The starting design is a nanobody that lies along a helical face of translation initiation factor 2 subunit alpha from Pyrococcus abyssi, making contact mainly through CDR1 and CDR3.

Target: AREYPEEGEFVVATVKRIHNYGAFLELDEYPGKEAFMHISEVASTWVRNIRDYLKEGQKVVAKVIRVDPRKGHIDLSLRRVTQQQRKAKLQEFKRAQKAENLLKLAAEKLGKDFETAWREVWVPLEEEWGEVYAAFEDAAKDGIDVLKGHVPDEWLPVLKEIIDNYVEVPTVTIDAEFEITVPKPNGVEIIKEALIRARDRANKEKDVEVKFTYLGAPRYRIDITAPDYYKAEEVLESIAEEILRVIKEAGGEATLLRKEK

Starting nanobody: QVQLQESGGGLVQAGGSLRLSCAASGDIFRKFAMGWYRQAPGKEREFVAAITSGGSTYYADSVKGRFTISRDNAKNTVYLQMNSLKPEDTAVYYCAASLSGTWVYGVPDEYDFWGQGTQVTVSS

Predicted complex (target, then binder):
Amino acid sequence: AREYPEEGEFVVATVKRIHNYGAFLELDEYPGKEAFMHISEVASTWVRNIRDYLKEGQKVVAKVIRVDPRKGHIDLSLRRVTQQQRKAKLQEFKRAQKAENLLKLAAEKLGKDFETAWREVWVPLEEEWGEVYAAFEDAAKDGIDVLKGHVPDEWLPVLKEIIDNYVEVPTVTIDAEFEITVPKPNGVEIIKEALIRARDRANKEKDVEVKFTYLGAPRYRIDITAPDYYKAEEVLESIAEEILRVIKEAGGEATLLRKEK
Amino acid sequence: QVQLQESGGGLVQAGGSLRLSCAASGDIFRKFAMGWYRQAPGKEREFVAAITSGGSTYYADSVKGRFTISRDNAKNTVYLQMNSLKPEDTAVYYCAASLSGTWVYGVPDEYDFWGQGTQVTVSS
């Protein structure tokens, strides 16, 4: 870990004091480091009242525009951060905090201080996966043995316990629409039964969740959550075939409408 | 699995007070950021209040000065003291927890765990 950020780096910072000419912030990722954001760097438009944009205690994503380690001066900009850069940095920051909190719990359970946990677990996992939380997600998905050989074996049982309790398997969600009609007095019940049966069958599969939403006749939305896009598409195809067949057999019509990518 | 259980909801007259509680399971509660959200019929879920693992608090403008969020780490419980209640406060109130321990203003709130909700009804 570096003592100071680099120029151009995106950082998470907490607003501490606000003045007419700018704000002073703490760098969450660099303990003990204070930075300054001049009012001209708060927004791309002219800022009449800085308090319309910043509040004490607020966390923001800012770009480091100057670092002077001799004087300890760090200058930040909010206006030079795109929405995409902010979202990416915040996701990275929150995932790192989650991993750190889980590792602290693992260290407590094993009777080790955090410095040991950092050296023996954090560093090796960060080197191999690039991000510690990603290693935890792989372990949640594929089992704790994916970590074997990367961390001392004594960590594996406690990490497994914690990962099983706190880390969700990463998934993807796709959606599509059906247009379904059954021209019978009980057509709605026929449609509902078909959808429920298909949903319940698919939901028996590990790490798969299917949800139907009625959008108003004749439209129904399907949302499929699965471990990856290949599996999600496979499930969608299977469900569509079942629904189209069952509805046609009942004297109705069904059409799958795919969303444009 | 972390479970969150809200309690303390009910029917109250305008101007009255209620205290909501949310008990969390698990042994990492002191590391959570905790939040309260609410959802009125036909409306989207909206932020009410948050408290970080370090104890910093944040409030929606509509409740600032009337509601107070607090936590008791020994009891794994977060509270929402609601004073000067108004009919527009009527909603289902949800407790939420984030493993990151922080609340970041101005970005999507990514809470990891949610409770089932408790109904608060404020009559005129």

Residues are numbered sequentially along each chain, not by an antibody scheme. In CDR1, Asp27 and Arg30 form salt bridges with target Lys109 and Glu108, respectively. CDR3 covers target Lys59, Leu90, Lys94 and Lys98, and both loops gather around target Tyr166. All structures are models, and every effect is calculated by scoring the interface, with nothing measured at the bench. Each variant is built on the best design so far, the incumbent, and compared with it.

The first variant is F113W, in CDR3, where Phe113 rests against target Tyr166. The substitution is predicted to strengthen binding, and the variant becomes the incumbent. Trp113 keeps the tyrosine contact while binder Leu99 loses it, and binder Gln1 gains a main-chain hydrogen bond with target Asn165. The broader indole ring may cover the tyrosine more effectively.

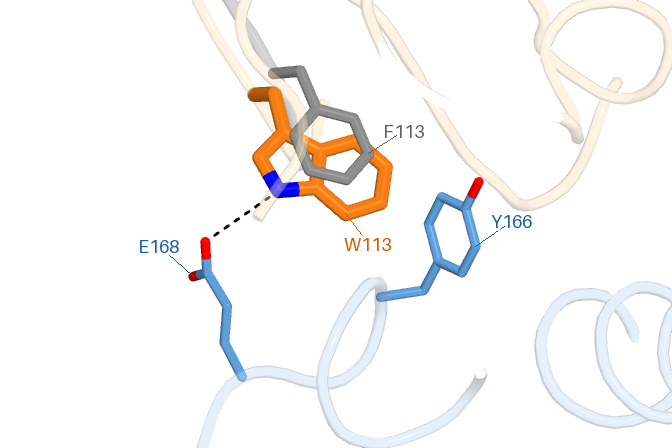
F113W beside target Tyr166 and Glu168, with the old side chain in gray, the new one in orange and target residues in blue. In every panel, a dashed line is a polar contact in that particular model; only those that persist from model to model count as bonds in the text.

T102Q changes a CDR3 threonine that touches target Lys59. The score is essentially unmoved, so Thr102 stays. Gln102 lies against target Phe93 instead, and polar contacts appear elsewhere, including a salt bridge from binder Asp61 to target Lys55. The glutamine seems to trade one contact for another of similar worth.

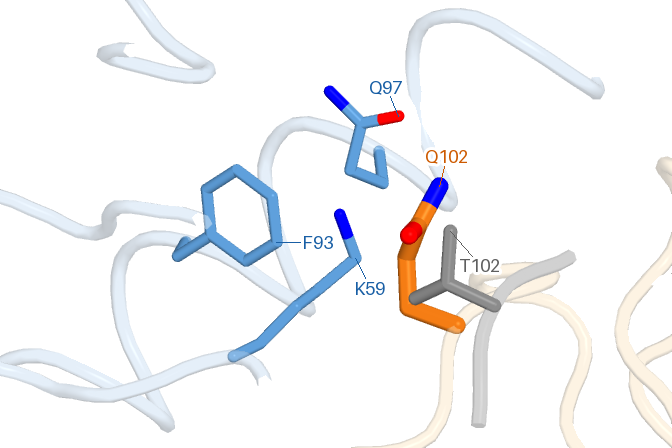
T102Q with target Lys59, Phe93 and Gln97.

T102W puts a large aromatic group in place of the same threonine beside target Lys59. The calculation strongly disfavors it, and it is dropped. Trp102 nevertheless reaches target Lys59, Leu90, Phe93 and Lys94 and hydrogen-bonds to Gln97. These contacts do not explain the loss, though the rigid ring may be hard to accommodate without strain.

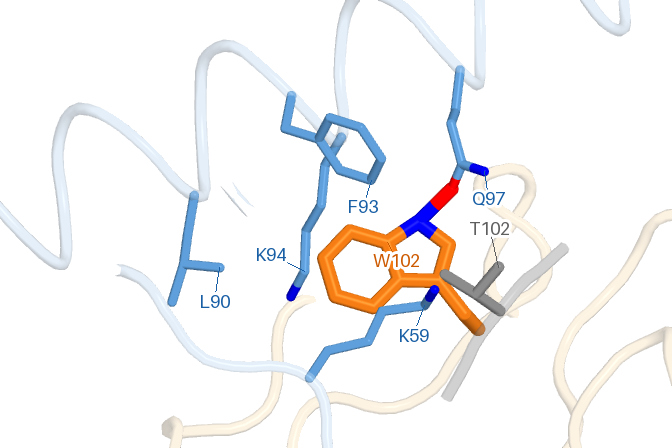
T102W among target Lys59, Leu90, Phe93, Lys94 and Gln97.

W113M exchanges the indole lying on target Tyr166 for a flexible thioether. This variant is inferior by the score, and Trp113 is retained. Met113 has no lasting contact with the target, and the bond from binder Gln1 to target Asn165 disappears. Hydrophobicity alone appears insufficient here, perhaps because a flat ring is a better partner for the tyrosine.

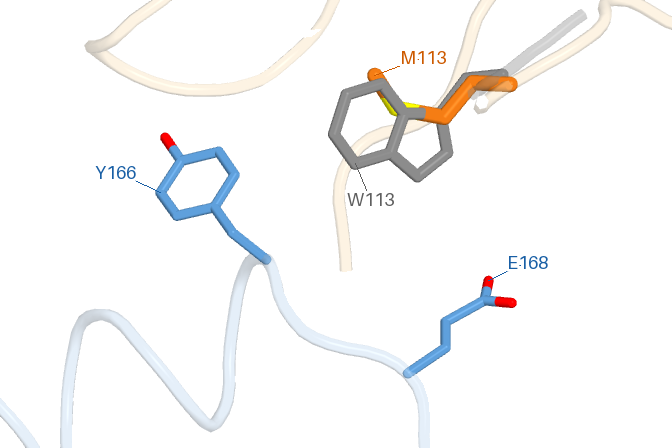
W113M with target Tyr166 and Glu168.

In T102M, the threonine next to target Lys59 becomes methionine. A slight predicted gain makes this the incumbent. Met102 holds on to that lysine and extends to target Phe93 and Lys94. A pliable, nonpolar chain plausibly suits the phenyl ring and the lysines' hydrocarbon stems, without the polar tip of glutamine or the rigid bulk of tryptophan.

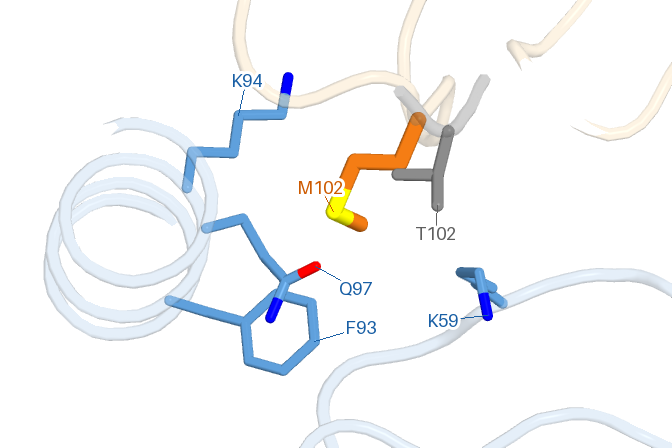
T102M with target Lys59, Phe93, Lys94 and Gln97.

The next variant combines I28A and Y105M. Ile28 in CDR1 touches target Leu105 and Tyr166, while Tyr105 in CDR3 sits against target Arg86 and Leu90 in the incumbent. The pair scores about level and is not kept. Ala28 still meets target Tyr166, adding a hydrogen bond from its backbone, and Met105 only grazes target Gln58. New contacts, such as a salt bridge from binder Lys31 to target Glu108, may offset the lost packing.

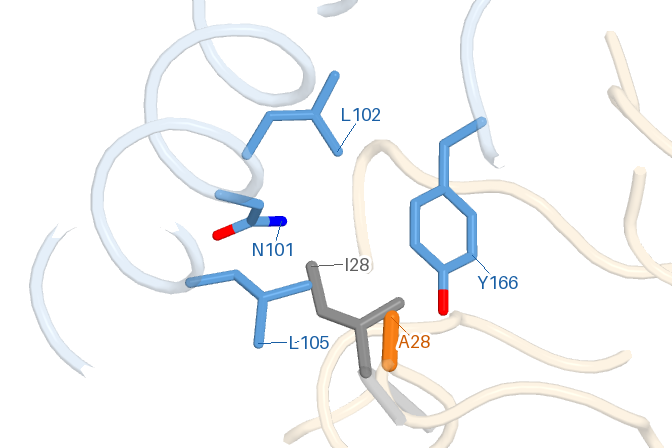
I28A with target Asn101, Leu102, Leu105 and Tyr166.

L99E and Y105D together place carboxylates in CDR3. Leu99 nestles against target Lys98 and Leu102, with its backbone hydrogen-bonded to target Asn101, and binder Tyr105 meets target Arg86 and Leu90. The result is a large predicted loss, and the incumbent stands. The modelling finds no reliable placement for the nanobody. Burying a charge in the leucine's site is a plausible cause, but the two substitutions cannot be separated.

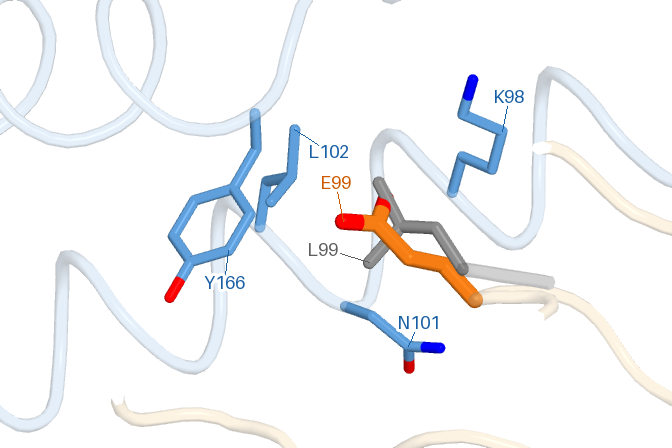
The L99E site with target Lys98, Asn101, Leu102 and Tyr166.

L99Y alone replaces that leucine, packed against target Lys98 and Leu102, with an aromatic residue. It is predicted to weaken binding greatly and is discarded. The bound arrangement is again too uncertain for contacts to be read. Since a single substitution is enough, this site probably needs a nonpolar side chain close to leucine in size and shape.

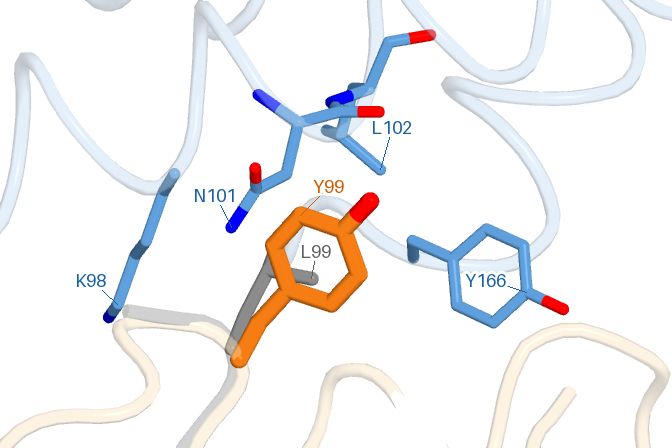
The L99Y site with target Lys98, Asn101, Leu102 and Tyr166.

K31Q comes paired with D112W. Lys31 in CDR1 touches target Asn101 and sits near the like charge of target Lys104, while Asp112 in CDR3 forms a salt bridge with target Lys98. By the score this variant is far inferior, and neither change is kept. No dependable model of the complex emerges. Swapping the salt bridge for a bulky ring could be responsible, although a contribution from K31Q cannot be excluded.

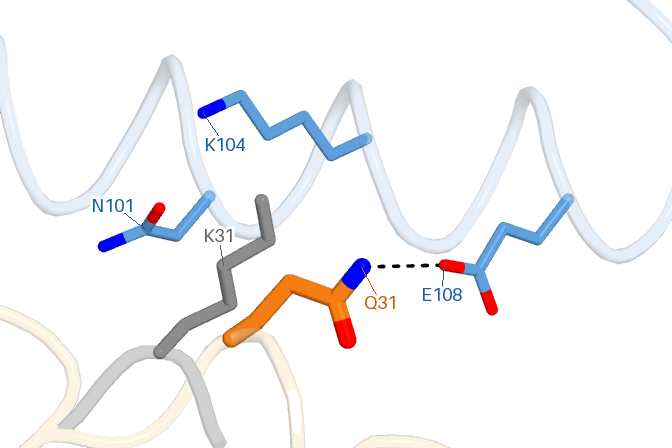
The K31Q site with target Asn101, Lys104 and Glu108.

W113K replaces the tryptophan that, in the incumbent, leans on target Tyr166 and hydrogen-bonds to target Glu168. Predicted binding falls sharply, so Trp113 remains. Lys113 makes a salt bridge with the glutamate but leaves the tyrosine, and binder Gln1 again loses its bond to target Asn165. Taken with the methionine result, this suggests that aromatic packing matters here and that a charge pair cannot stand in for it.

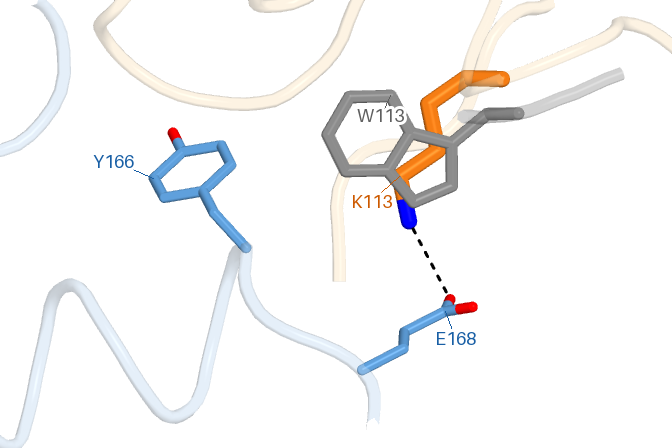
W113K with target Tyr166 and Glu168.

Another variant joins K31Y with Y105E, replacing the lysine beside target Asn101 and Lys104 and the tyrosine on target Arg86 and Leu90. It is favored by the calculation, and both substitutions enter the incumbent. Tyr31 lies against target Asn101 and Lys104. Glu105 forms a salt bridge with target Lys55, and its backbone hydrogen-bonds to target Arg86. An unfavorable approach of binder Lys64 to target Lys55 also disappears. Better charge matching with this basic surface is the likely reason, though neither substitution can be credited alone.

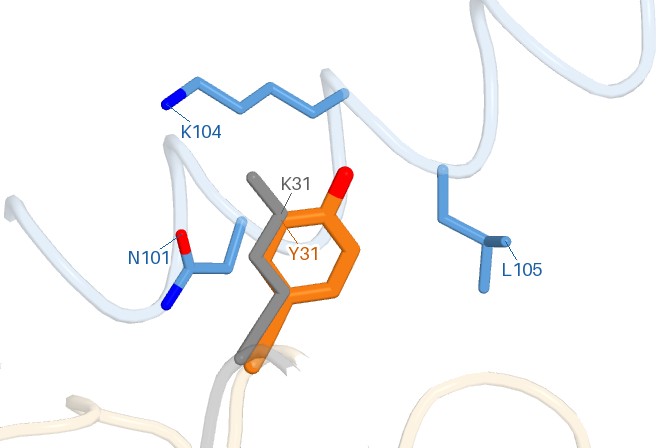
K31Y with target Asn101, Lys104 and Leu105.

D27I alters the CDR1 aspartate that pairs with target Lys109, touches target Leu105 and hydrogen-bonds to target Tyr166 through side chain and backbone. A large predicted loss follows, and Asp27 stays. Ile27 merely rests on the tyrosine, which binder Ile28 no longer touches. Binder Tyr31 gains contacts, including a hydrogen bond to target Glu108, but these apparently cannot replace the aspartate's polar network.

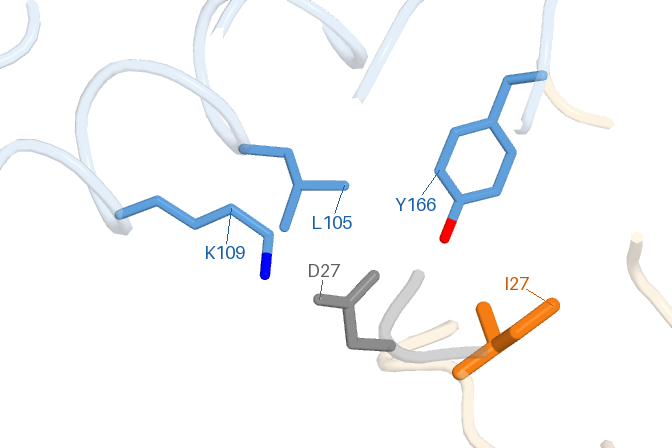
D27I with target Leu105, Lys109 and Tyr166.

V104Q introduces an amide where a CDR3 valine meets target Leu90. The calculation shows no clear preference, leaving the incumbent in place. Gln104 turns to target Lys59, the backbone of binder Gly106 bonds to target Arg86, and binder Trp113 loses its packing against target Tyr166. Gains and losses across the interface may roughly cancel.

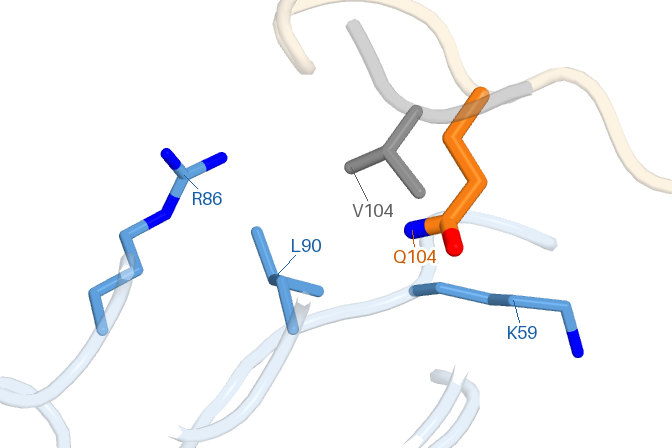
V104Q with target Lys59, Arg86 and Leu90.

S100M and V104W enlarge two CDR3 residues: Ser100, which touches target Lys94, and Val104, which touches target Leu90. The combination is disfavored by the calculation and set aside. Met100 reaches target Phe93, Lys94 and Gln97, while Trp104 spreads over target Val12, Lys59, Val61, Leu90 and Phe93. Meanwhile, binder Met102 parts from target Lys94, and binder Asp27 from target Leu105. Crowding is possible, but the contacts offer no clear explanation and do not single out either substitution.

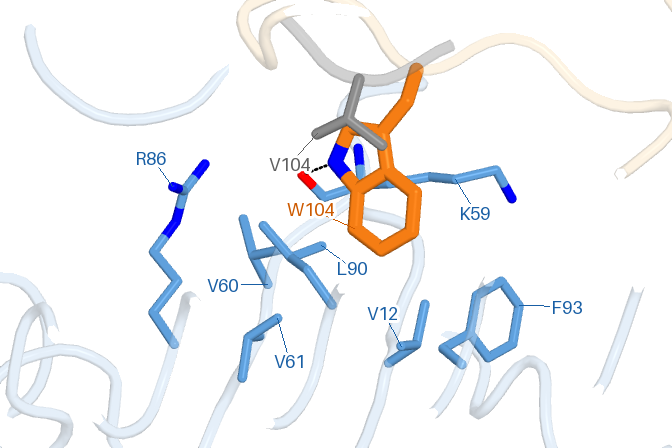
V104W with target residues including Val12, Lys59, Val61, Leu90 and Phe93.

The best design of the series carries K31Y, T102M, Y105E and F113W. It is far superior to the start by the score, and its interface is predicted with confidence.

Final nanobody: QVQLQESGGGLVQAGGSLRLSCAASGDIFRYFAMGWYRQAPGKEREFVAAITSGGSTYYADSVKGRFTISRDNAKNTVYLQMNSLKPEDTAVYYCAASLSGMWVEGVPDEYDWWGQGTQVTVSS

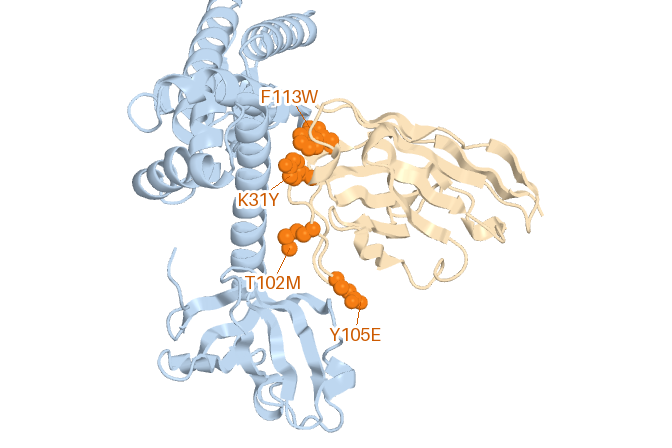
The whole final complex, with the target in pale blue, the nanobody in pale orange and the side chains that differ from the start as orange spheres.

Against this target, the predictions favor a binder anchored by Asp27, Leu99 and Trp113. These supply a carboxylate for target Lys109 and Tyr166, a medium aliphatic chain for target Lys98 and Leu102, and a broad aromatic ring beside target Tyr166. A flexible, nonpolar methionine at binder position 102 adds a little. Binder Tyr31 and Glu105 are favored as a pair near target Lys104 and Lys55, and the salt bridge from binder Asp112 to target Lys98 looks worth keeping, although that evidence also comes from a double substitution. Binder position 104 tolerates glutamine, and position 28 accepts alanine, at least alongside Met105.

The calculations argue against isoleucine at binder position 27, tyrosine and possibly a charge at 99, methionine or lysine at 113, tryptophan at 102, and added bulk at 100 and 104 together. They favor side chains that match the local charge and shape over those that simply touch more of the target.